Substitutions in a nanobody against RNA 2',3'-cyclic phosphodiesterase

The target was RNA 2',3'-cyclic phosphodiesterase from Bacillales: MISPEKATETPSNAQTSSEMYRLFVGIQLPPDIQRELEKWKGSLQKVLPFQKWTHPQDVHVTLSFLGDASAETANALAIELRQLAAATLPLTLHAEGLGVFGPPAAPSILWAGVAGDLDALAALQREVAGACARHGFPAEARAYRPHLTLARRYRTAAGPFSRAALAVGAPSGGWPVWRVEDIVLYRSHLGRQPAYEPLGVFPFREK

The starting binder was this nanobody, numbered sequentially along its chain: QVQLVESGGGLVQPGRSLRLSCAASGYRVYRDYMAWYRQAPGKQRELVASIYWDGDIDYADSVKGRFTISRDNGKNTVYLQMNSLKPEDTAVYYCNVEEPDYWGQGTQVTVSS

All structures and binding effects described here were predicted by computation, and none was measured.

In the first trial, predicted binding improved after R31->Q. In the binder's CDR1, arginine had rested against target F65 and E140, with its positive charge close to target R142. Glutamine kept the packing and hydrogen-bonded to E140, so the gain plausibly came from trading repulsion for a neutral polar contact. This variant became the current lead.

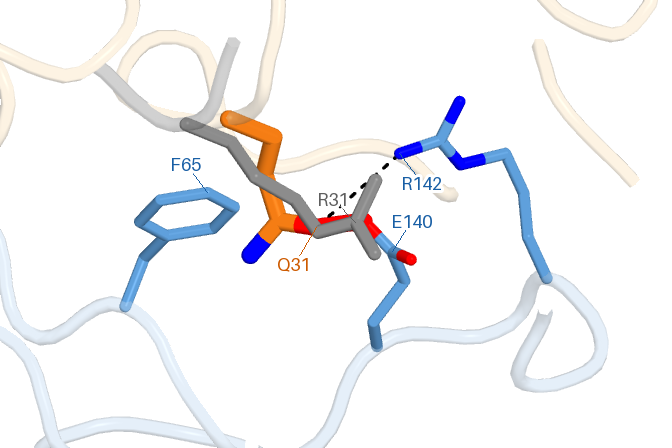
R31->Q is shown with the old side chain in gray, the new one in orange, and target F65, E140 and R142 in blue. Here and below, any dashes link polar atoms that lie close in one sampled model; the description keeps to bonds found in a majority of the models.

With Y52->L and G55->T, both in CDR2, the binder was expected to bind much less tightly. The tyrosine had lain against target I109 and R152, while the glycine only grazed target R22 and L190. The variant could not be placed reliably on the target, and neither substitution could be blamed alone.

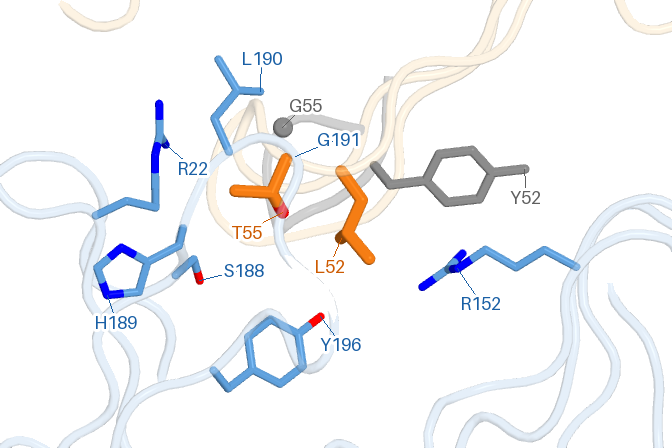
Y52->L and G55->T are shown with target R22, R152, S188, L190 and Y196.

For binding to the target, D56->N in CDR2 was predicted to be detrimental. The aspartate had formed salt bridges with target K52 and R152, whereas asparagine merely rested against R152. Because the two side chains are nearly the same size, the loss pointed to the negative charge.

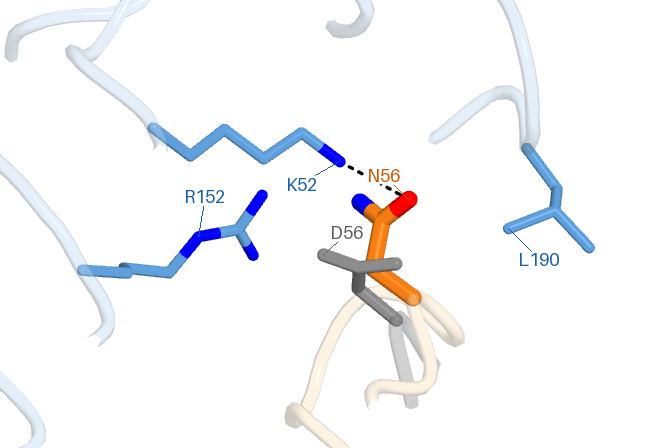
D56->N is shown with target K52, R152 and L190.

The variant with D32->Y and E98->D probably bound more strongly, according to the prediction. In CDR1, position 32 exchanged a salt bridge with target R142 for ring packing against it. In CDR3, the shorter acid at 98 kept a hydrogen bond to target S108, nestled against target F101 and S108, and made a backbone-to-backbone hydrogen bond with target G102. Their separate contributions were unknown, and both entered the current lead.

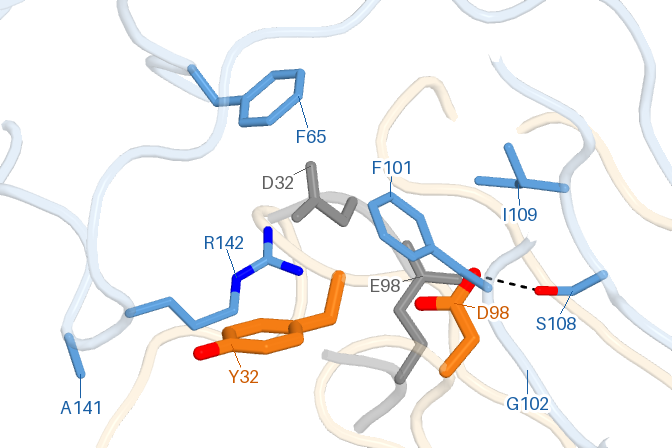
D32->Y and E98->D are shown with target F101, G102, S108 and R142.

For Y52->Q, the computed binding verdict was strongly unfavorable. Glutamine still touched target R152, but lost the tyrosine's packing against target I109 and its hydrogen bond to the backbone of target S108. A flexible polar chain was apparently a poor replacement for a broad aromatic face.

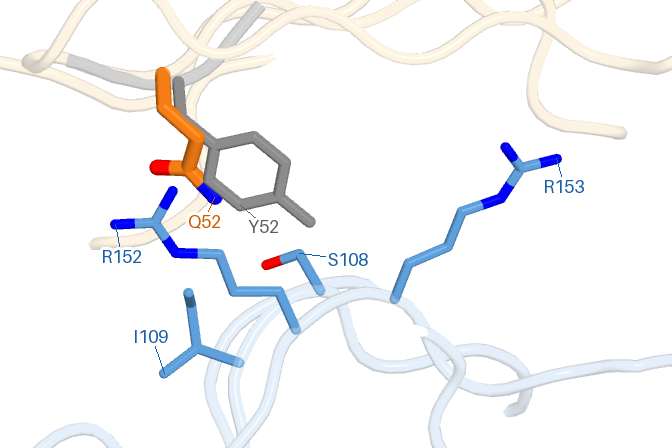
Y52->Q is shown with target S108, I109, R152 and R153.

Predicted binding deteriorated sharply after G55->P, and no dependable bound structure emerged. Glycine's faint contacts with target R22 and L190 hardly explained so large a loss. Proline may have denied the CDR2 turn a backbone shape that glycine adopts easily.

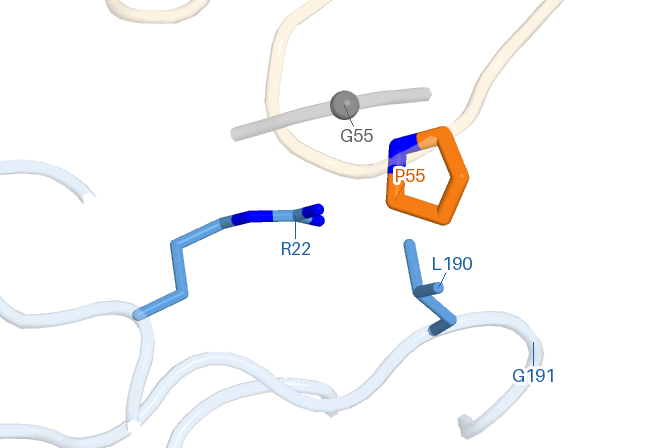
G55->P is shown with target R22, L190 and G191.

With Y32->F, the binder was expected to bind about as tightly. Without its hydroxyl, the ring only brushed target R142. Elsewhere, binder Y30 gained contact with target F65, and binder Y52 lost its hydrogen bond to target S108. The hydroxyl at 32 seemed dispensable, but the current lead kept tyrosine.

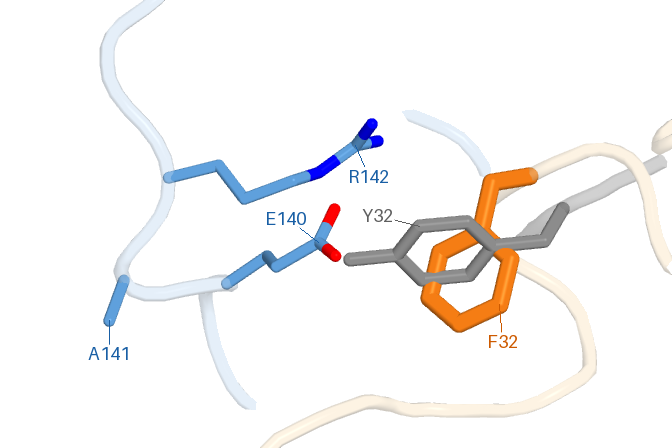
Y32->F is shown with target E140, A141 and R142.

In the next trial, Y52->P was computed to be highly detrimental to binding. Proline held none of the tyrosine's contacts with target S108, I109 and R152. The binder shifted, and its D54 and D56 lost their salt bridges to target R152, suggesting that the ring helped seat the surrounding loop.

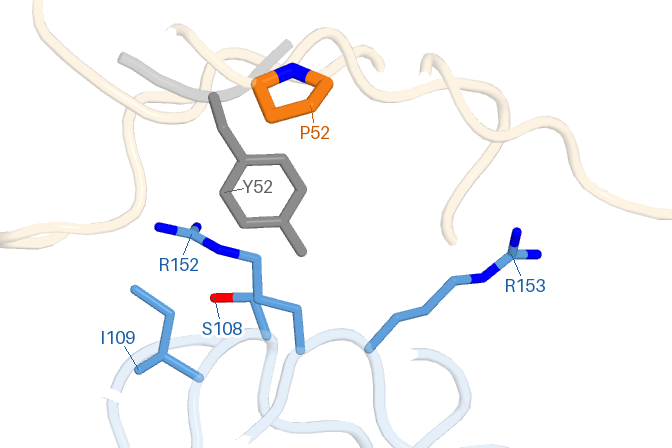
Y52->P is shown with target S108, I109, R152 and R153.

The G55->I variant was predicted to bind far less strongly. With a branched side chain replacing the glycine beside target R22 and L190, the binder's placement was again uncertain. Every replacement tried here fitted a need for glycine's small size or backbone freedom.

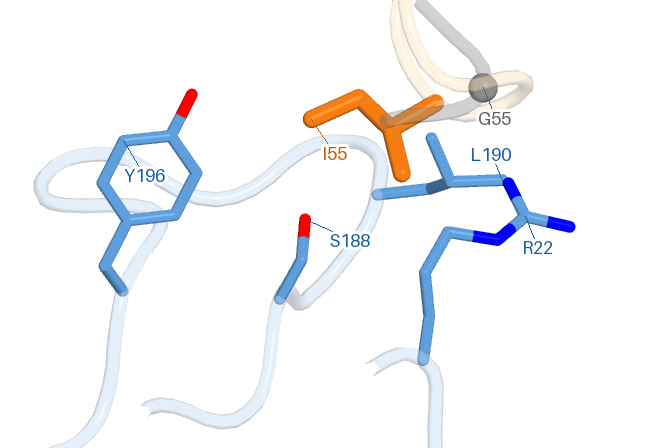
G55->I is overlaid on the earlier design's pose, with target R22, S188, L190 and Y196.

Looking at V29->I with D101->Y, the modelled verdict on binding was favorable. Position 29 in CDR1 made no lasting target contact with either side chain. In CDR3, the aspartate had touched only target G102, while tyrosine extended across target G102, P103 and P104. Aromatic rings sit well against prolines, which offered a likely explanation, although the trial did not isolate it. Both substitutions joined the current lead.

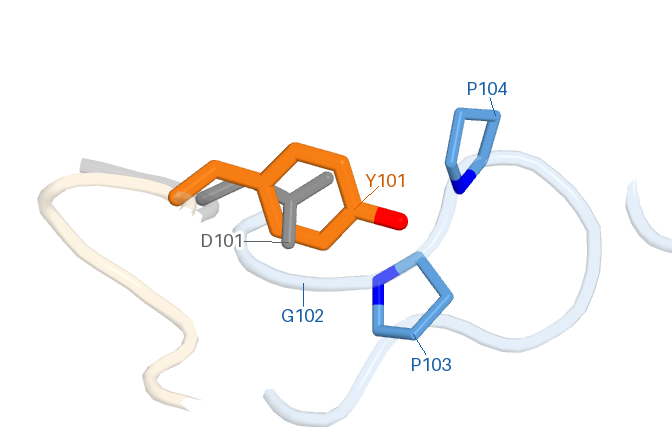
D101->Y is shown with target G102, P103 and P104.

Computed binding improved after Q31->A and Y33->N in CDR1. Alanine gave up glutamine's hydrogen bond to the backbone of target F65, but fitted against target F65 and E140 while its own backbone hydrogen-bonded to target R142. Asparagine lost the tyrosine's contact with target S108 and only skimmed target I109. Binder Y37 and S50 gained hydrogen bonds to target R153, while binder Y52 lost its bond to S108. The smaller side chains may have let the interface settle differently, and the pair was carried forward.

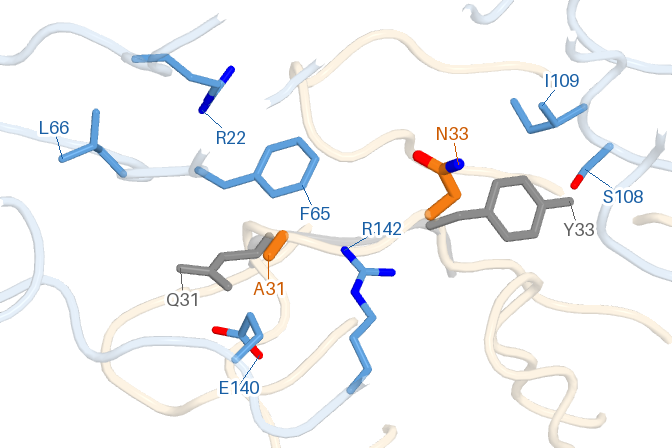
Q31->A and Y33->N are shown with target F65, S108, I109, E140 and R142.

With Y27->F and I57->V, the binder was expected to hold the target about as tightly as before. Position 27 in CDR1 lost only a marginal contact with target E140. Position 57 in CDR2 hydrogen-bonded to target K52 through its backbone, which valine did too. The current lead was unchanged.

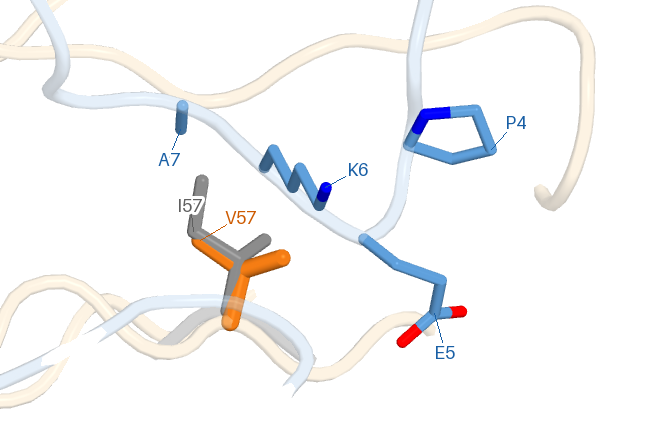
I57->V is shown with target P4, E5, K6 and A7.

For predicted binding, Y30->V in CDR1 was roughly neutral. Tyrosine had spanned target F65, L66 and G67, whereas valine reached only G67. A new hydrogen bond from binder R28 to the backbone of target L66 may have compensated, and contacts around target R153 also rearranged. The current lead retained Y30.

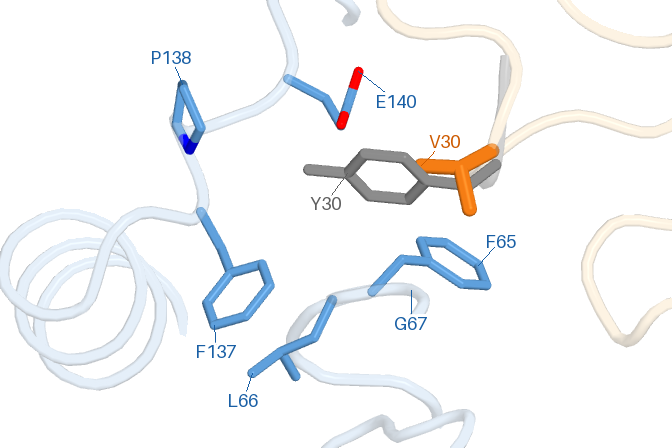
Y30->V is shown with target F65, L66, G67 and E140.

The variant with D56->G and D98->G probably bound less strongly, as modelled. Position 56 lost its salt bridges to target K52 and R152. Position 98 kept its backbone bond to target G102 but no longer engaged target F101 or S108. Either loss could have mattered, and the first agreed with the D56->N trial.

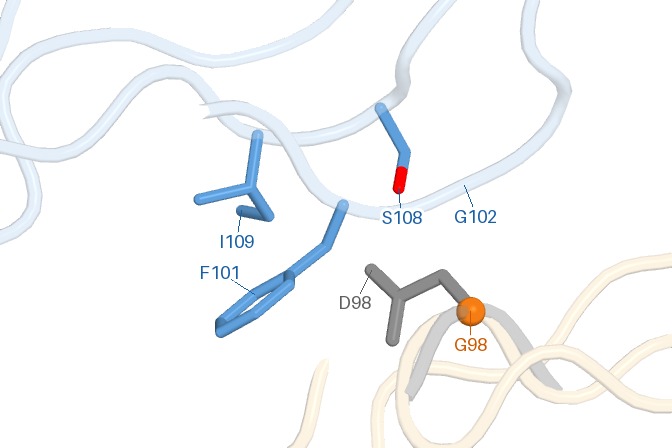
D98->G is shown with target F101, G102, S108 and I109.

On A31->R with D98->I, the predicted binding verdict was strongly unfavorable. Arginine formed a salt bridge with target E140 and hydrogen bonds to the backbones of target F65, F137 and P138, but alanine's backbone bond to target R142 disappeared. Isoleucine still touched target F101 and S108, without the hydrogen bonds to target G102 and S108. The cause could not be assigned to either substitution, but attractive new contacts evidently did not guarantee a better design.

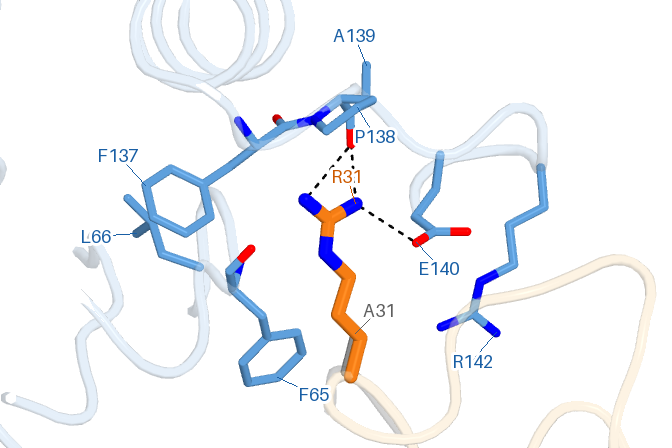
A31->R is shown with target F65, F137, P138, E140 and R142.

Modelled binding deteriorated after D54->S and D56->S in CDR2. Binder D54 had formed a salt bridge with target R152 and hydrogen bonds with target R22 and Y196. Serine there kept only the packing against Y196 and added a backbone bond to target S188. Serine at 56 lost the bridges to target K52 and R152. Neutral hydroxyls seemed unable to stand in for acids at this basic patch.

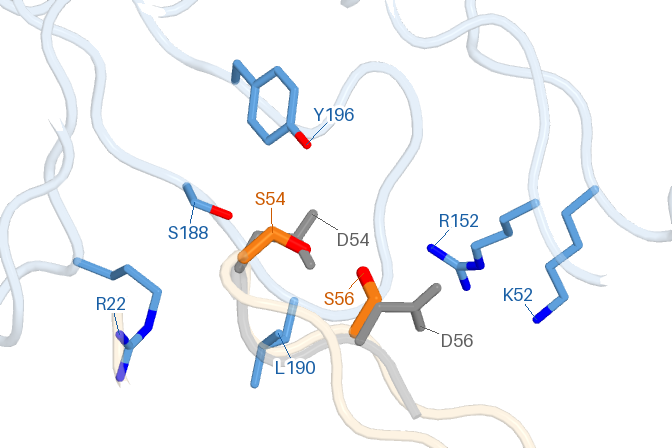
D54->S and D56->S are shown with target R22, K52, R152, S188 and Y196.

The best design overall carried V29->I, R31->A, D32->Y, Y33->N, E98->D and D101->Y, and was predicted to bind far better than the starting nanobody.

Its sequence was: QVQLVESGGGLVQPGRSLRLSCAASGYRIYAYNMAWYRQAPGKQRELVASIYWDGDIDYADSVKGRFTISRDNGKNTVYLQMNSLKPEDTAVYYCNVDEPYYWGQGTQVTVSS

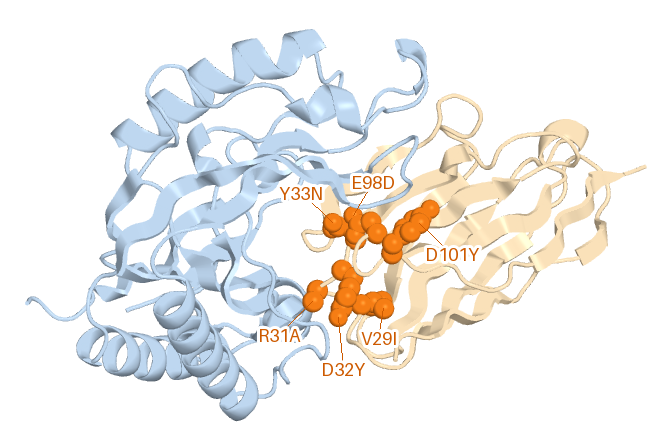
The final complex is shown with the target in pale blue, the binder in pale orange, and side chains that differ from the start as orange spheres.

Taken together, the predictions favored an acidic CDR2, with binder D54, D56 and D58 facing the basic patch of target K52, R152 and R153. They favored keeping glycine at binder position 55 and tyrosine at 52, whose ring against target I109 and R152 seemed to matter more than its hydrogen bond. Binder W53 against target F24, F65 and Y196, and binder E99 paired with target R142 and R145, also carried the modelled interface but were never varied.

In CDR1, the predictions favored an uncharged residue at 31 and accepted either tyrosine or phenylalanine at 32, both near target R142. In CDR3, they favored aspartate at 98 beside target S108 and tyrosine at 101 over target P103 and P104, though that evidence came from paired substitutions. Binder positions 27, 30 and 57 tolerated the changes tried. The predictions argued against neutralizing the CDR2 acids, especially D56, removing the ring at 52, replacing G55, or placing arginine at 31.